Scientist: A glutamate in a loop of the target, a SnoaL-like domain protein from Microbacteriaceae, meets both CDR1 and CDR3 of our nanobody. Numbering runs sequentially along each chain.

The target is: MATTETYDIYDAATVPPVVAQYMVAQGDGTDPETIAQAFTSDAHVNDEGIDYNGEDGVRAWLNKTVGESTYTTTLTGQRQDGPDKWTVIAHLEGDFPGGVVDLPFRFTLRGDKIAKLIIAF

The starting nanobody is: EVQLQASGGGLVQAGGSLRLSCAASRSISSFIYMGWYRQAPGKQRELVASITGLDEINYPDSVKGRFAISRDNAENTVYLQMNSLKPEDTAVYYCNTQTYRGGEFWGQGTQVTVSS

Modelled complex:
Amino acid sequence: MATTETYDIYDAATVPPVVAQYMVAQGDGTDPETIAQAFTSDAHVNDEGIDYNGEDGVRAWLNKTVGESTYTTTLTGQRQDGPDKWTVIAHLEGDFPGGVVDLPFRFTLRGDKIAKLIIAF
Amino acid sequence: EVQLQASGGGLVQAGGSLRLSCAASRSISSFIYMGWYRQAPGKQRELVASITGLDEINYPDSVKGRFAISRDNAENTVYLQMNSLKPEDTAVYYCNTQTYRGGEFWGQGTQVTVSS
């Protein structure tokens, strides 16, 4: 069954700046401690089914994940799901059969910071 | 960091069925790819079924219509239902996954032997 989820074309100028900044920084060599400042002190991240909570959890997650990518990644979609909720779609291409997936990054913001980030299908 | 445990192999008569299971050590809901491969003695490993994180399923012609891949996110398990088995399906079957962070992981093989 094909998904019927609808997203606008991704445009970094139209998503909240902290969202756009995180999506670039995770893969461009930015120091994890600098990226951590984009998150609230009580932030919650779920990535690959693992929960990371608070400053220590987010730092551990960033140290583990920043710079890790073996797939070609293009940001292709965005959707505002609520006043402080945004989804960005990362289009991944790789050597696996089928070769293409669209992976949602689901943000909940508080002010100009990320309070929650869920990375899952 | 992902451990995969393949099971369910065995000896079966031609025309029979087997169901293979691949249990993952953590949630499969974020895996970008899960696949079953097989390798017969003297042959190269070949894909027999795959499912992406978006539930896009692929089969080679040699098994299409006979094999079905599925997943159960609640059990962290990927299945391969093998029907109408033939002697040429005899092989060691391996499960494989790829994660968003670029990890590729393989399970131990499980032997499937189809007697004529």

Colleague: That glutamate is E48. All contacts and outcomes here come from predicted structures, and none is measured. Swapped residues are the binder's, and the residues they touch are the target's.

Scientist: In CDR1, S30 rests against E48 and F31 grazes F121. What does S30G+F31L do?

Colleague: Predicted affinity decreases from the start, and no reliable pose emerges. Glycine may loosen the loop, though either swap could be responsible.

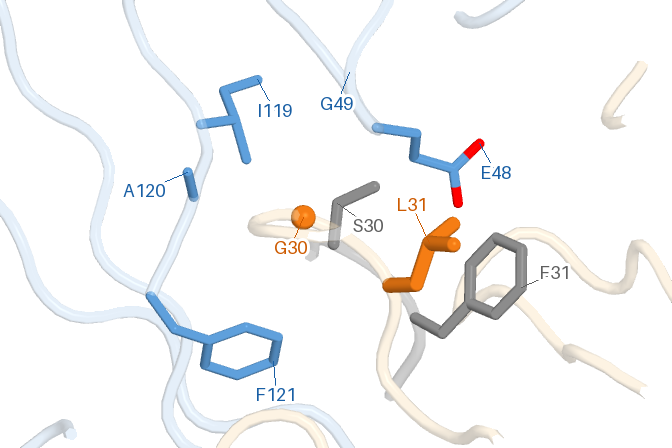
S30G+F31L near target E48 and F121, with old side chains gray, new ones orange and target residues blue. In every panel, a dashed line is a polar contact in that particular model; some don't hold up in repeat predictions, and the text doesn't count them.

Scientist: And G53W+R101N? G53 skims V101 and F121, while CDR3's R101 salt-bridges D47, bonds to E48 through its backbone and lies against T65.

Colleague: This mutant underperforms in silico, with its placement uncertain. Asparagine lacks the charge for that bridge, and tryptophan may crowd CDR2.

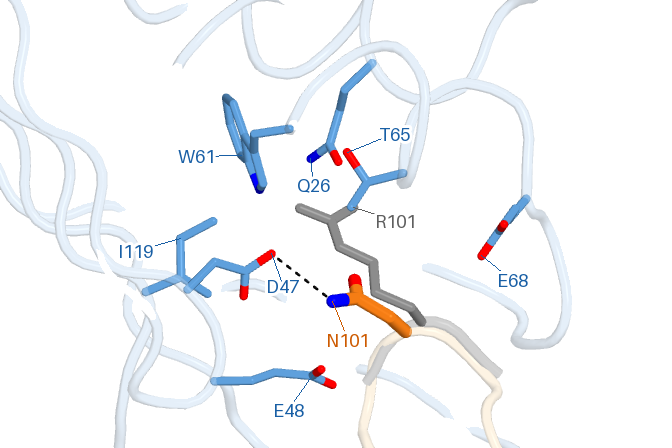
R101N near target D47, E48 and T65.

Scientist: How about I32V+L54N+E56I? I32 contacts Y71, F96, V101 and F121. In CDR2, L54 contacts V101, D102 and F121, and E56 brushes V100.

Colleague: Computed binding goes up sharply, making this the running best. N54 keeps leucine's partners and adds a hydrogen bond to the D102 backbone, while V32 stays among hydrophobic residues and I56 makes no lasting contact. An amide suits an exposed strand backbone, so that bond may help, but it isn't isolated.

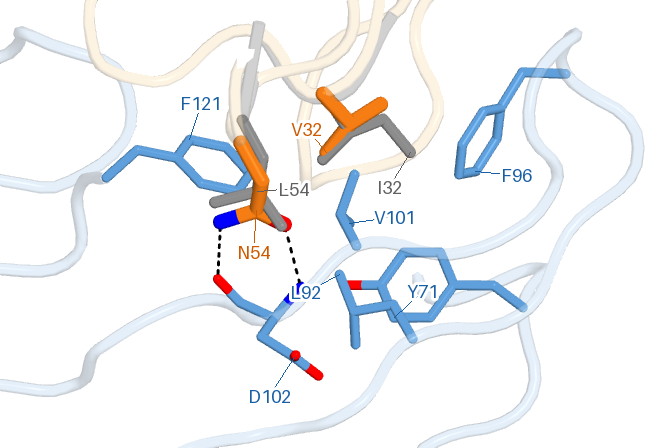
I32V and L54N near target F96, V101, D102 and F121.

Scientist: Y33 lies on F96 and P97. Y100 reaches L92, L103, F105 and I119, its backbone bonding to E48 and Y71. What comes of Y33G+Y100I?

Colleague: Predicted affinity increases, and both swaps carry forward. I100 keeps the E48 bond and meets L103 and F121. G33 hardly touches the target, but binder S50 and T52 now reach P97 and G98. Smaller side chains may let the surfaces settle differently.

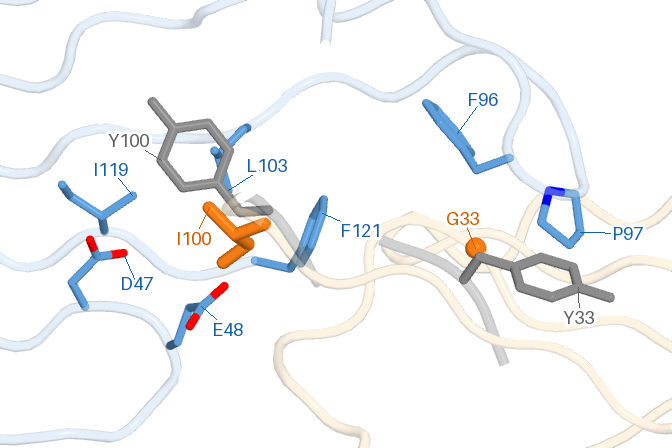
Y33G+Y100I near target E48, F96, P97 and L103.

Scientist: What about G53L+N54G, where G53 skims V101 and F121, and N54 bonds to D102?

Colleague: Computed binding goes down. The pose shifts, L53 meets F121 and G54 has no stable partner. The added packing apparently cannot replace what is lost.

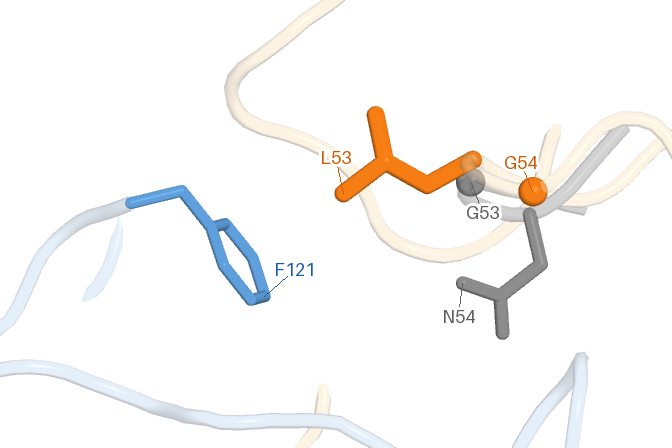
G53L+N54G near target F121, with the old binder laid onto the new pose.

Scientist: N54L+Q98Y changes that asparagine along with Q98, which touches Y71 and F96 and bonds to the F96 backbone. The result?

Colleague: It underperforms badly in silico, without a dependable pose. Both swaps remove amides that bond to the target's backbone, a plausible cost.

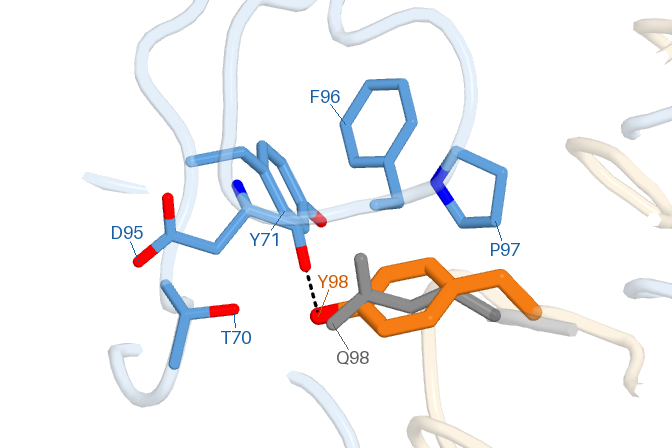
Q98Y near target Y71, F96 and P97.

Scientist: Consider S29N+D55G+I100Y. S29 grazes F121, D55 has no regular partner, and I100 contacts E48, L103 and F121.

Colleague: Predicted affinity decreases. N29 makes a backbone-to-backbone bond with F121, and Y100 regains its hydrophobic neighbors, but binder Q98 trades its F96 bond for one to Y71. These contacts don't clearly explain the loss.

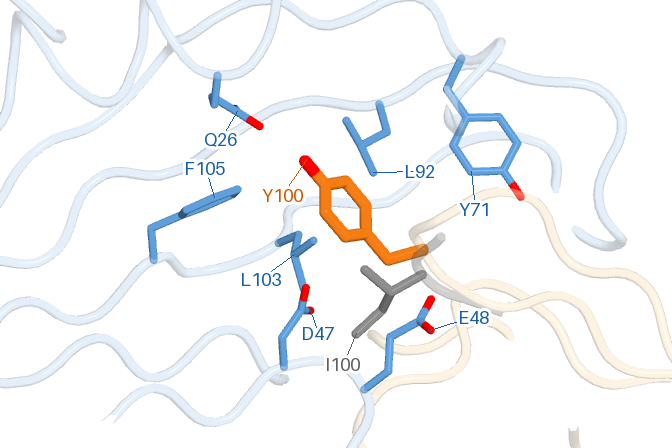
I100Y near target Y71, L92, L103 and F105.

Scientist: And R26N+F31V+N96M+T99K? R26, F31 and N96 lightly touch I50, F121 and P97, respectively, while T99 hydrogen-bonds to E48 and Y71.

Colleague: Computed binding goes down steeply. M96 meets P97, and K99 reaches I50 and the E48 backbone, but the Y71 bond disappears and binder N54 stops packing against D102. A positive charge beside E48 is evidently no guarantee.

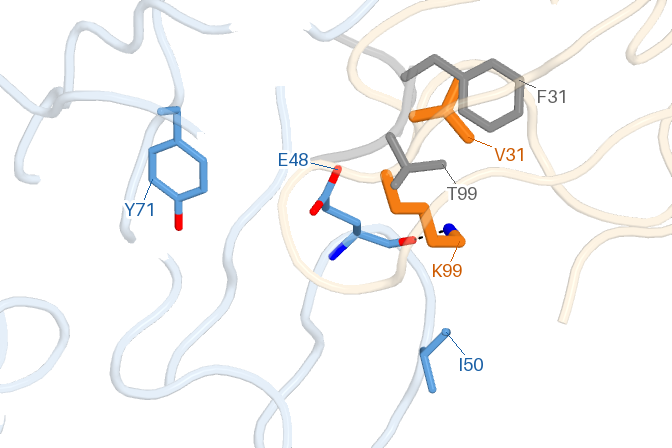
T99K and F31V near target E48, I50 and Y71.

Scientist: G35 skims P97, S50 rests on it, and R101 bridges to D47. How does G35L+S50R+R101I fare?

Colleague: Predicted affinity decreases greatly, and no trustworthy pose appears. Isoleucine cannot pair with an acid, and the larger side chains may crowd P97.

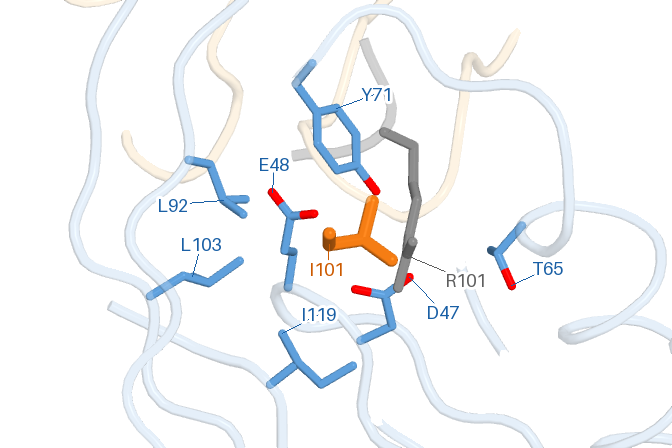
R101I near target D47, E48 and T65.

Scientist: Take V32I+G33Y+M34L+N54L. V32 sits among Y71, F96, V101 and F121, G33 and M34 brush P97, and N54 bonds to D102.

Colleague: The mutant underperforms heavily in silico, with no clear placement. Three swaps restore starting residues, so the cause is obscure, though the amide at 54 is again missing.

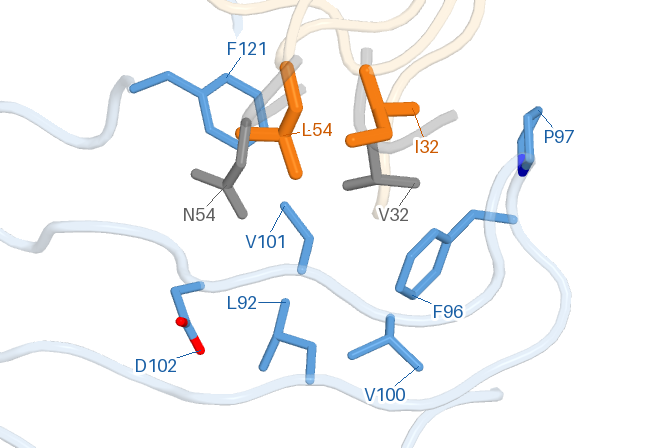
V32I and N54L near target F96, V101, D102 and F121.

Scientist: What of R26F+G33T+I100S? R26 grazes I50, G33 skims F96 and P97, and I100 lies against L103 and F121.

Colleague: Computed binding goes down a long way, and the pose is unresolved. Serine may be too small and polar for that hydrophobic patch.

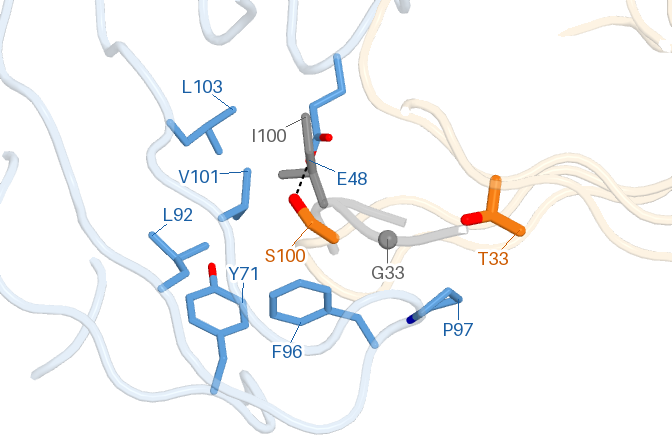
I100S and G33T near target L92, F96, P97 and L103.

Scientist: N54 and Q98 bond to the D102 and F96 backbones, and I100 touches L103 and F121. What happens with N54L+Q98L+I100Y?

Colleague: Predicted affinity decreases sharply. Y100 finds hydrogen bonds to D47 and I119, but the leucines merely touch V101 and F96. Their side chains cannot hydrogen-bond, which may outweigh tyrosine's gains.

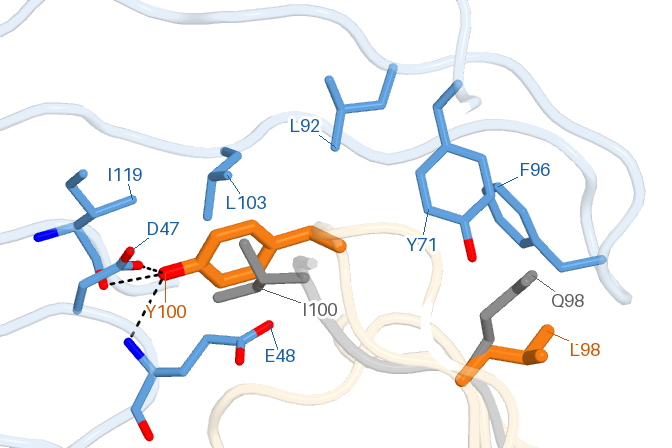
I100Y and Q98L near target D47, F96 and I119.

Scientist: And N54K+I100N, at the D102 bond and the L103 contact?

Colleague: It underperforms severely in silico, giving no credible pose. Lysine may not reproduce the short amide's geometry, and asparagine is a poor match for hydrophobic neighbors.

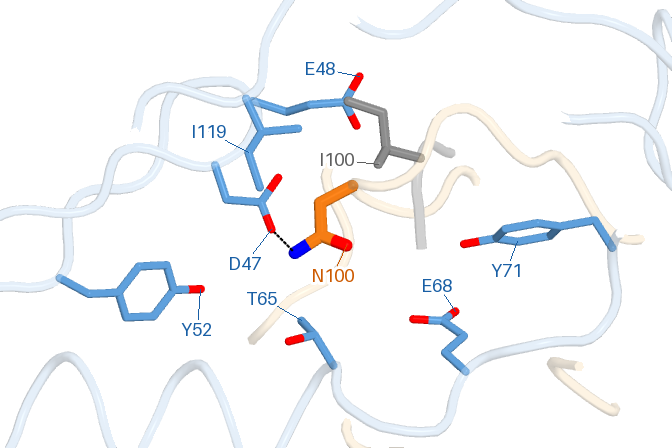
I100N near target D47, E48, Y71 and I119.

Scientist: How does V32I+T52S+N54L+Q98Y do? V32 contacts F96 and V101, T52 contacts G98 and V101, and N54 and Q98 bond to the target's backbone.

Colleague: Computed binding goes down markedly, with placement uncertain. It contains N54L+Q98Y, which already fares poorly, and the extra swaps bring no rescue.

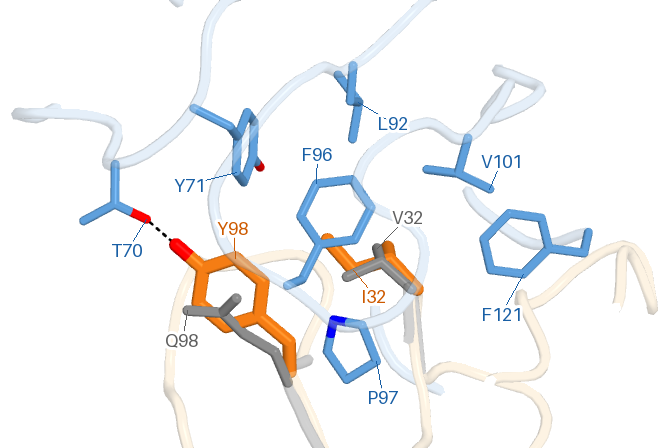
V32I and Q98Y near target Y71, F96 and V101.

Scientist: What about S50M+N54T+R101N, where the old residues meet P97, D102 and D47, respectively?

Colleague: Predicted affinity decreases greatly. In a shifted pose, M50 only brushes P97, T54 retains just F121, and N101 hydrogen-bonds to E48. Losing both the salt bridge and the D102 bond probably matters.

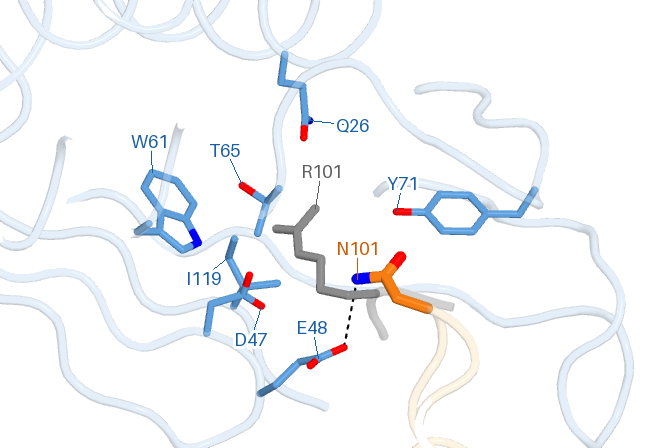
R101N near target D47, E48 and T65.

Scientist: And S29N+G33Y+T52N+D55G? S29 grazes F121, G33 skims F96 and P97, T52 contacts G98 and V101, and D55 lacks a partner.

Colleague: It outperforms the running best in silico and replaces it. The pose shifts, Y33 lies on P97, N29 bonds backbone to backbone with F121, and N52 touches only lightly. Binder R26 now reaches the E48 backbone, G49 and I50, which may help. S29N, D55G and G33Y also appear in losing mutants, so context seems to matter.

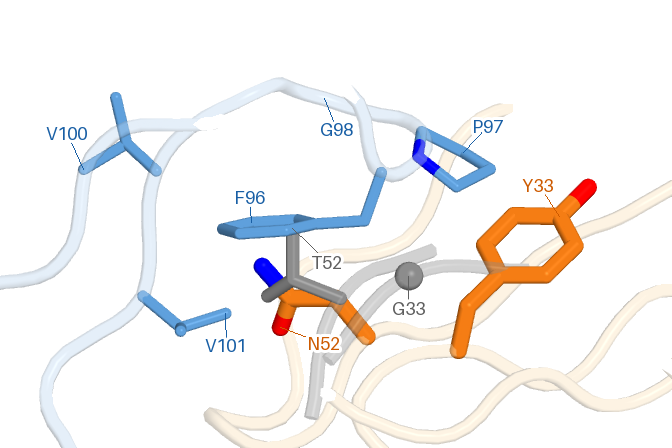
T52N and G33Y near target P97, V100 and V101.

Scientist: Which design is best overall?

Colleague: That one, with a confident interface and predicted affinity far above the start. It carries S29N+I32V+T52N+L54N+D55G+E56I+Y100I, with tyrosine restored at 33.

Its sequence is: EVQLQASGGGLVQAGGSLRLSCAASRSINSFVYMGWYRQAPGKQRELVASINGNGIINYPDSVKGRFAISRDNAENTVYLQMNSLKPEDTAVYYCNTQTIRGGEFWGQGTQVTVSS

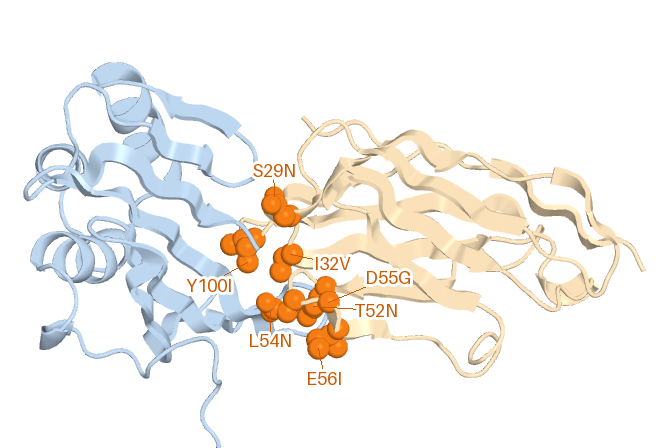
The final complex, target pale blue and binder pale orange, with side chains that differ from the start as orange spheres.

Scientist: So what does this target want from a binder?

Colleague: No swap appears alone, so these are inferences. The predictions favor arginine at binder 101 against target D47 and E48, with binder R26, S30 and T99 also surrounding E48. They favor asparagine at 54 for the D102 backbone, and compact hydrophobic side chains at 32 and 100, valine for F96, V101 and F121, and isoleucine for Y71 and L92. Beside P97, glutamine stays at 98, and 33 takes tyrosine or glycine depending on context. They disfavor removing the charge at 101, replacing the amides at 54 and 98, enlarging G53 or S50, and putting small polar residues at 100.